The target is the HTH-type transcriptional regulator YsmB from Bacillales.

Target sequence: MSERFPEYVIQIEQRLRQIAAIVRRKGRQLLDSYGITPPQFDALLILNREGTLTIGDLSNRLYLAYSTTTDLVDRLERAQLVARQRDHQDRRVVRVQLLPAGAELIERVLDARRAYLQRTLQHLEPEEHAQVLRVLDILYTHMEN

Starting minibinder: SDVERADRYAERYLNSGEPSEAAERILDRMFETKRGTPEYVELAREFAELMAAYYEEQERRRR

This is the structural model for those sequences.
């Protein structure tokens, strides 16, 4: 096969694929260790960012069917990560509230992810941290279509 | 839109999803296609449908 690309392009493409696969695997393993699925963790993040939401609002943000979202919320409530409450103005409306345990779980997951990254970054000199950020920012900015 | 749904699913998948040859193939094609084109929108719709079925089934089994 002919070399249509400089060696550094080939090597960078390979490293990006390898790193992406590792990030995905570690993220999956981490969520599995807490007994929570990616959509469930996403729901906790949404509630943490946006506050109390109706099940319909949450369904829309998750892009899951209403019934699927209800089942997801049932599981989170059984785990005491969220609580349902009826709306004061319309008792037919059910709102989902993030509980302190849910916020703590988010923090533990994010901290574990960062601790994993910190162990990797310890192989870099302090000056190199800024260089990595700069290069990643350039790549991210120019790789979006 | 289908593109917005695909974007959300892609983020979720790439951060913590199980490896899937079908999902990877569609994402590779989307990467090679300019956003906003009819081709990109169709790829985005295809990806969104694949991942919707996957996440719906995943949550169904976790009851």
């Amino acid at each position: 096969m002919s070399e249509r690309f400089p060696e550094y392009v080939i090597q960078i493409e390979q490293r990006l694929r390898q790193i992406a696969a590792i990030v995905r695997r570690k993220g999956r393993q981490l969520l599995d260790s807490y007994g929570i699925t990616p959509p469930q963790f996403d729901a906790l993040l949404i509630l943490n960012r946006e506050g109390t939401l109706t099940i319909g609002d949450l369904s829309n943000r998750l892009y899951l069917a209403y019934s699927t979202t209800t089942d997801l919320v049932d599981r989170l409530e059984r785990a005491q990560l969220v609580a349902r409450q009826r709306d004061h103005q319309d008792r037919r409306v059910v709102r989902v509230q993030l509980l302190p345990a849910g916020a703590e779980l988010i923090e533990r997951v994010l901290d574990a992810r960062r601790a994993y990254l910190q162990r990797t970054l310890q192989h870099l000199e302090p000056e190199e941290h800024a260089q990595v950020l700069r290069v990643l920012d350039i790549l991210y900015t120019h790789m979006e279509n | 839109s289908d593109v917005e749904r695909a974007d959300r699913y892609a983020e979720r998948y790439l951060n913590s999803g199980e490896p899937s040859e079908a999902a990877e193939r569609i994402l590779d094609r989307m990467f090679e296609t300019k956003r906003g084109t009819p081709e990109y929108v169709e790829l985005a719709r295809e990806f969104a449908e694949l991942m919707a079925a996957y996440y719906e089934e995943q949550e169904r089994r976790r009851r």

All structures and effects on binding described here are a prediction model's presumably sensible guesses, and none was measured.

The first candidate combined R5Y, G17D and Y55F, and it scored below the starting design, which remained the baseline. Binder R5 in helix 1 had rested on target Y63, and Y55 in helix 3 on target P39, while loop residue G17 had only grazed target R24 and R28. The mutant could not be placed reliably, so no single mutation could be blamed.

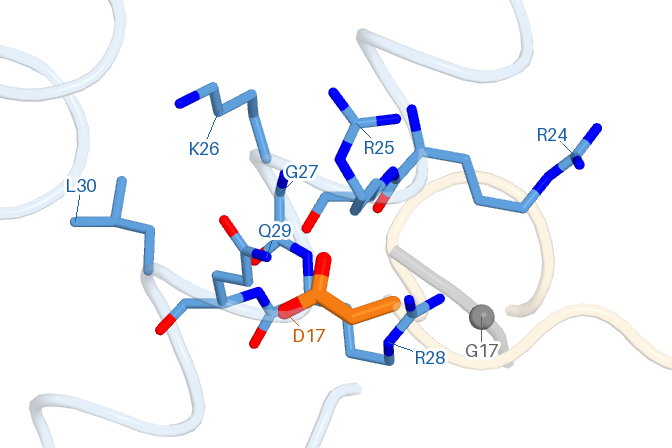
G17D overlaid on the earlier pose near target R24 and R28, with the old residue in gray, the new in orange and the target's residues in blue. Only one of the repeated predictions is pictured each time, with dashes for its possible hydrogen bonds; a bond that most other predictions lack is treated as absent in the text.

S16Y with Q58Y reduced predicted binding. In the baseline, binder S16 in helix 1 lay against target G27, and Q58 in helix 3 against target T37. Both became bulky aromatics, but without a trustworthy model of the new complex, the cause stayed open.

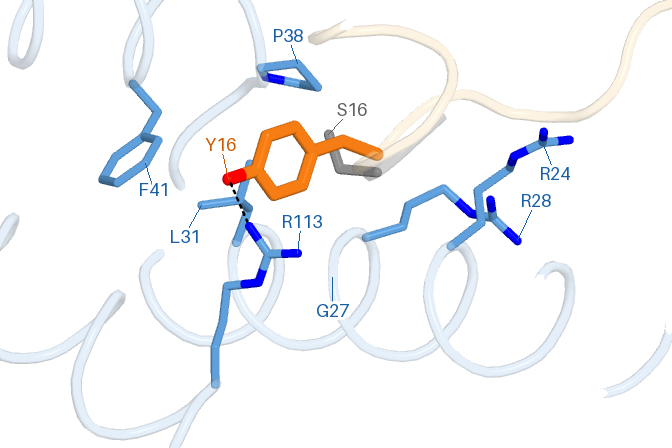
S16Y among target G27, L31, P38, F41 and R113.

The pair R8A and E59Q was predicted to be harmful. Binder R8 had formed a salt bridge with target D42, and E59 had hydrogen-bonded to target T37 while touching P39, T68 and L72. No dependable binding mode emerged. Losing either charge may have mattered.

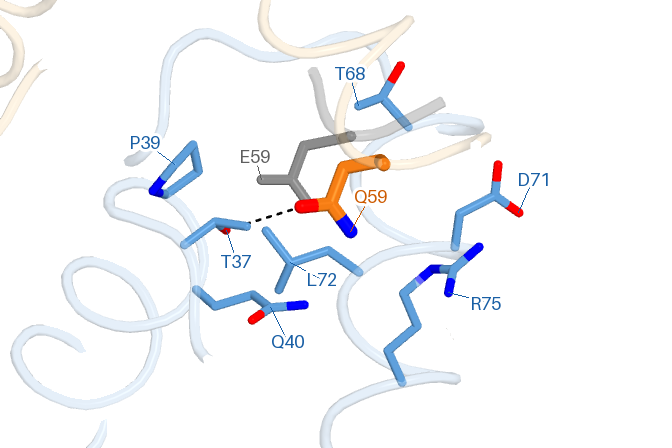
E59Q beside target T37, P39, T68 and L72.

A candidate carrying R5A, S16M and Y55R scored below the baseline. The original side chains had met target Y63, G27 and P39, respectively. The mutant's position on the target was uncertain, leaving no new contacts to explain the result.

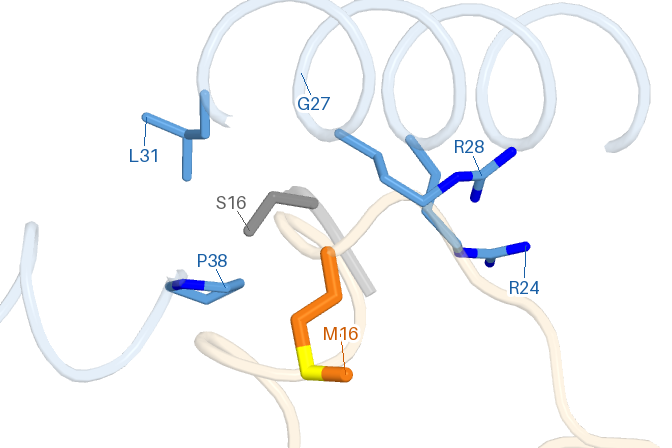
S16M overlaid on the earlier pose near target G27, L31 and P38.

R8H alone reduced predicted binding. The binder's arginine had paired with target D42 and leaned on Y63, though it also sat near the like charge of target R49. Histidine is shorter and mostly neutral, so it probably gave up the salt bridge, but the complex was too uncertain to show this.

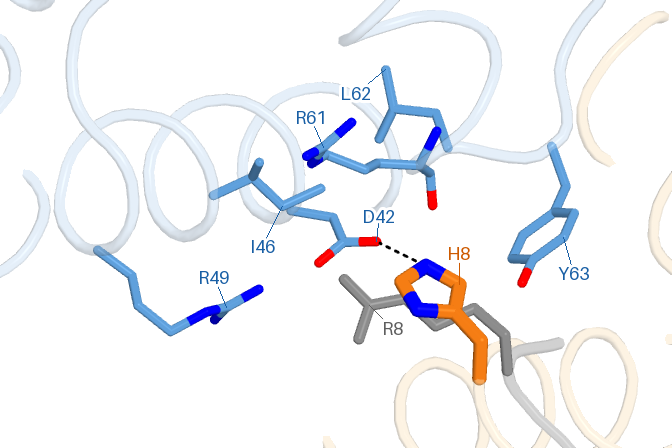
R8H near target D42, R49 and Y63.

Combining R8H, R12L and S16Y improved predicted binding, and this candidate became the baseline. All lay along helix 1. H8 hydrogen-bonded to target D42 and still touched Y63. L12 lay against target P38 and D42, giving up the arginine's salt bridge to D42 and hydrogen bond to the L62 backbone. Y16 reached beyond target G27 to L31, P38 and F41, and hydrogen-bonded to R113, as binder N15 now did too.

A ring plausibly covered that nonpolar patch better than serine could. Yet R8H and S16Y had each appeared in losing candidates, so their value seemed to depend on the accompanying mutations. R12L was never tried alone.

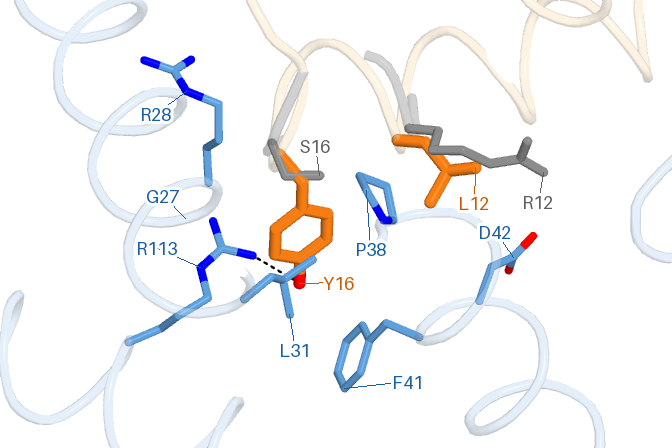
S16Y and R12L with target L31, P38, F41, D42 and R113.

Y13W plus E56M scored far below the new baseline. Binder Y13 had hydrogen-bonded to target R24, and E56 in helix 3 to target T68 and the backbone of A65. The mutant found no convincing placement. Tryptophan lacks the hydroxyl and methionine the carboxylate, so lost polar contacts were a possible cause.

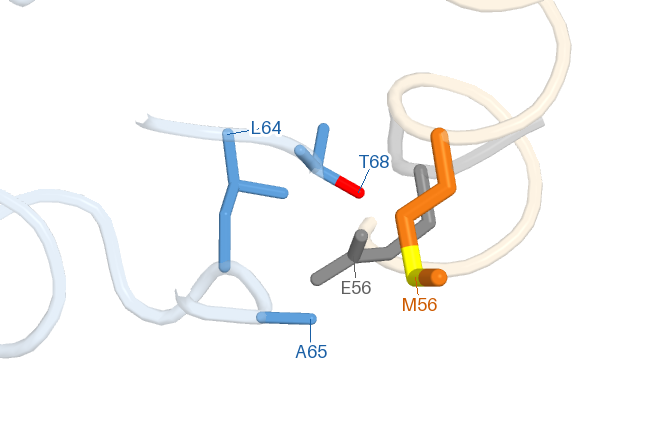
E56M next to target L64, A65 and T68.

The single mutation P19D greatly improved predicted binding and was carried forward. Proline, in the loop after binder helix 1, had scarcely reached target R24 and R28, whereas aspartate formed salt bridges with both. Placing a negative charge at this basic patch apparently outweighed the loss of binder Y13's hydrogen bond to R24 and binder E18's salt bridge to R28.

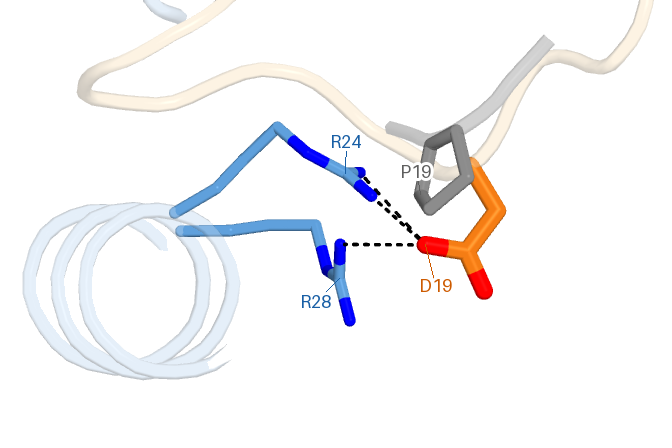
P19D with target R24 and R28.

Y16M was predicted to be very harmful. Methionine still touched target L31, P38 and F41, but lost the contact with G27 and the hydrogen bond to R113. Hydrogen bonds from the binder's backbone to target R28 and N145 also disappeared. Hydrophobicity alone seemed insufficient at a site where tyrosine offered both a rigid ring and a polar tip.

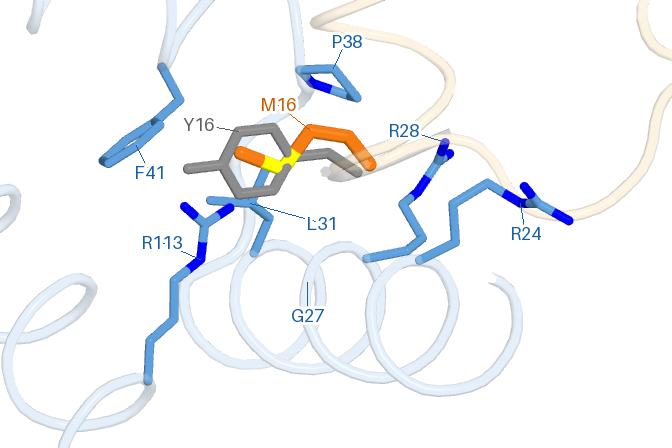
Y16M amid target G27, L31, P38, F41 and R113.

With E18G, predicted binding was sharply reduced. The binder's loop glutamate had lain against target R28, while glycine instead made a backbone hydrogen bond to target R24. Its neighbours G17 and D19 both lost their bonds to R28, suggesting that the more flexible loop had settled differently.

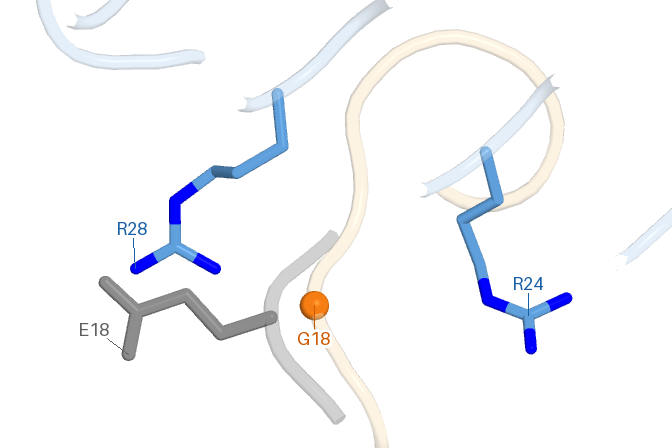
E18G beside target R24 and R28.

L14A together with R62S scored above the baseline and replaced it. Binder position 14 in helix 1 made only glancing contact before and after. Near the end of helix 3, S62 kept the arginine's contact and backbone hydrogen bond with target R75 but no longer touched T37. Elsewhere, binder D28 gained a salt bridge to target R17. Removing a positive charge beside R75 may have helped, although neither mutation was isolated.

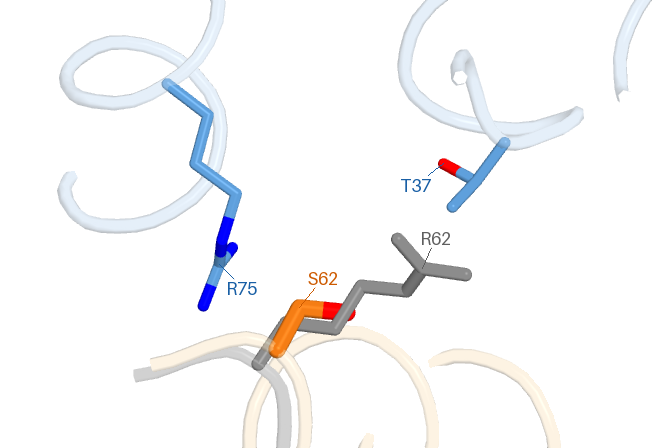
R62S near target T37 and R75.

Predicted binding was reduced by N15E with D19E. Binder N15 had hydrogen-bonded to target R113, and D19 in this baseline paired with target R24 and R25. Both glutamates merely brushed the target. Negative charge near arginines was apparently not enough, and side-chain length and geometry may have counted too.

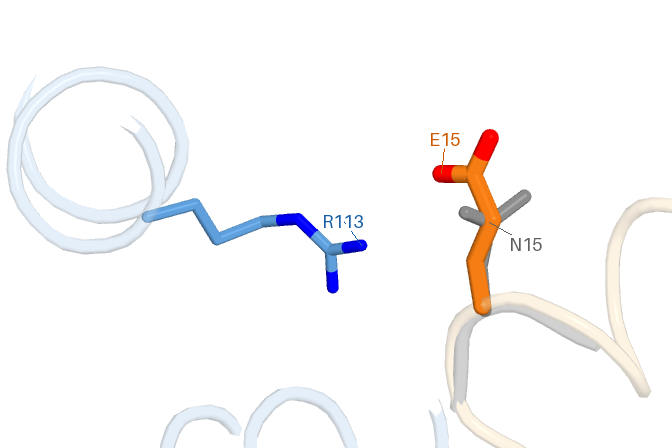
N15E with target R113.

Pairing E18G with S20Q left predicted binding essentially unchanged, and the baseline was kept. G18 exchanged the contact with target R28 for backbone hydrogen bonding to R24, while binder position 20 had no lasting contact in either form. New hydrogen bonds from binder Y13 to target R24 and binder Y54 to target R28 may have offset the losses, which included binder D28's salt bridge.

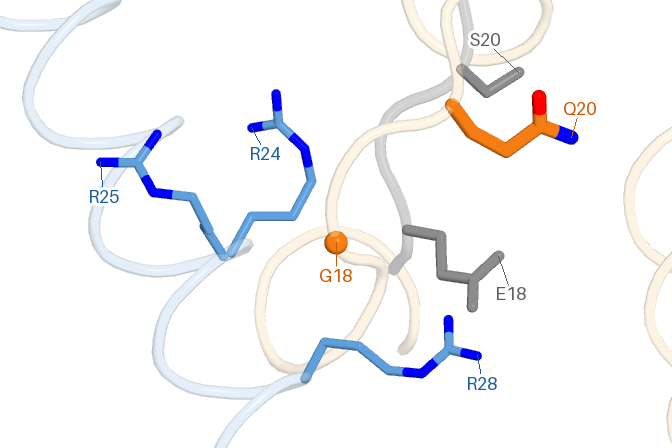
E18G and S20Q near target R24, R25 and R28.

The candidate with Y9M and N15Y scored far below the baseline. Binder Y9 had rested on target Y63 and hydrogen-bonded to the backbone of L62 and Y63, but methionine hardly reached L62. Y15 touched target V23 and R113 without asparagine's hydrogen bond. Binder H8 and L12 also lost packing, so helix 1 was probably less well seated.

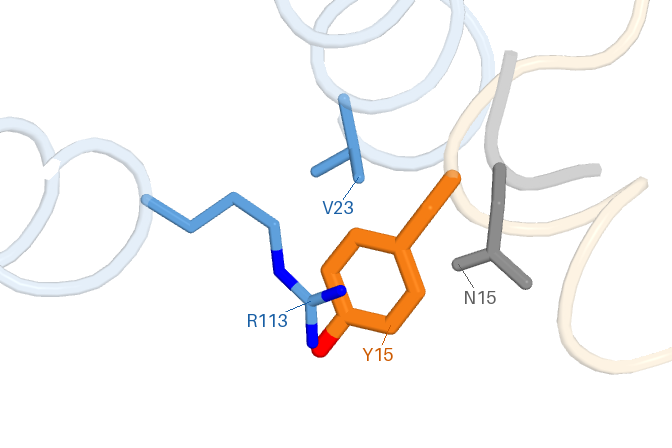
N15Y beside target V23 and R113.

E18G, tried alone on the current baseline, was predicted to be harmful. Glycine again traded contact with target R28 for a backbone hydrogen bond to R24, while binder G17 lost its own bond to R24. The cost of this mutation seemed to vary with the surrounding sequence, but no candidate containing it had come out ahead.

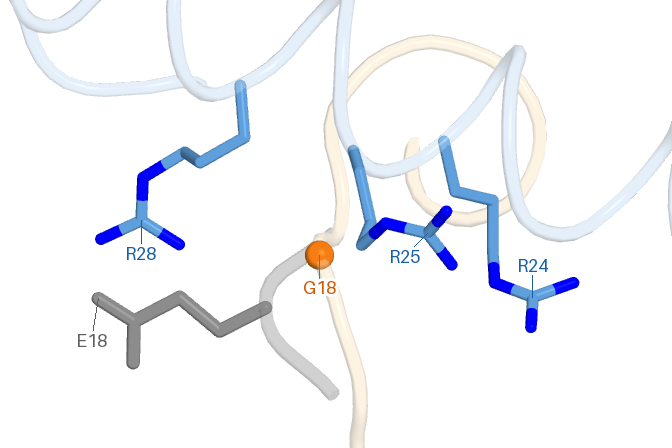
E18G with target R24, R25 and R28.

Together, E4M, H8M and Y16Q greatly reduced predicted binding. Binder E4 had only skimmed target Y63, but H8 had hydrogen-bonded to target D42, and Y16 had covered the patch around target F41. No reliable complex was obtained. The result fitted the earlier cost of replacing Y16, though the methionines could have contributed.

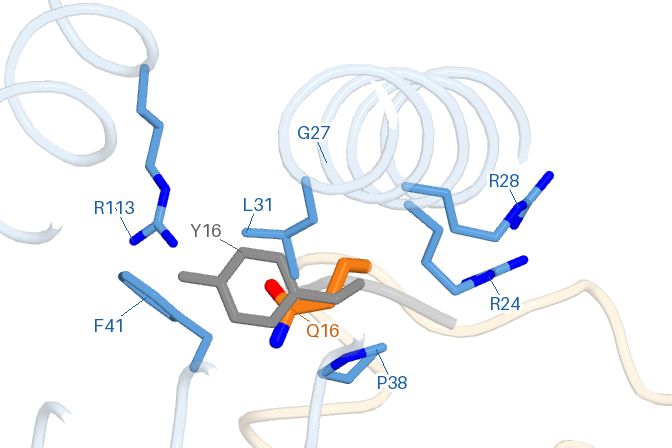
Y16Q among target G27, L31, P38, F41 and R113.

D19R, D28Q and R35N were jointly predicted to be harmless, but brought no gain and were not adopted. Binder R19 lay against target R24 despite their like charges, giving up aspartate's salt bridges. Q28 in helix 2 lost the bridge to target R17, and loop residue N35 lost a faint contact with target E144 and N145. The contacts did not explain this tolerance, which cautioned against treating D19 as indispensable.

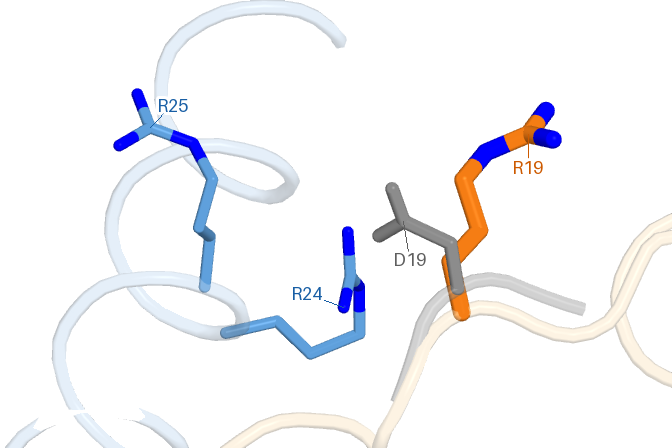
D19R next to target R24 and R25.

The best design carried R8H, R12L, L14A, S16Y, P19D and R62S, and its predicted binding was greatly improved over the start.

Final sequence: SDVERADHYAELYANYGEDSEAAERILDRMFETKRGTPEYVELAREFAELMAAYYEEQERRSR

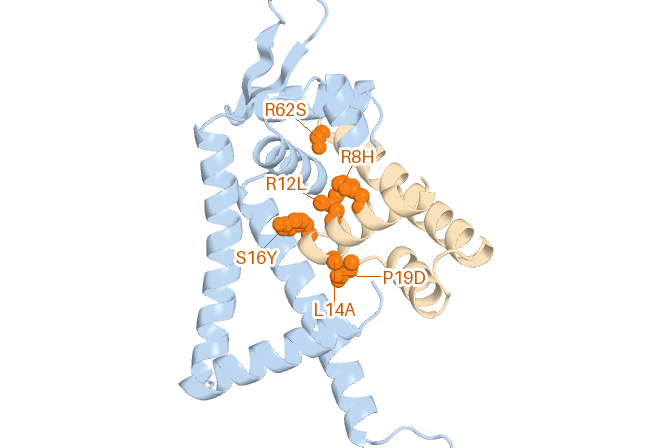
The final complex, with the target in pale blue, the binder in pale orange and side chains that differ from the start as orange spheres.

Overall, the predictions favored a binder whose helix 1 combined packing with hydrogen bonds. The clearest preference was for tyrosine at position 16, covering target G27, L31, P38 and F41 and bonding to R113. It was favored in company with leucine at 12 against target P38 and histidine at 8 beside target D42. Evidence from combined mutations also supported keeping tyrosine at 9 for the target's L62 and Y63 backbone, and asparagine at 15 for target R113.

In the following loop, the predictions favored glutamate over glycine at 18, and aspartate over proline at 19, facing the target's basic R24, R25 and R28. In helix 3, the best design kept glutamates at 56 and 59 near target T68 and T37, with a small neutral residue at 62 beside target R75. The changes to avoid, as modelled, were replacing Y16 with a flexible side chain, putting glycine at 18, and stripping hydrogen-bonding groups from the interface in exchange for hydrophobic bulk.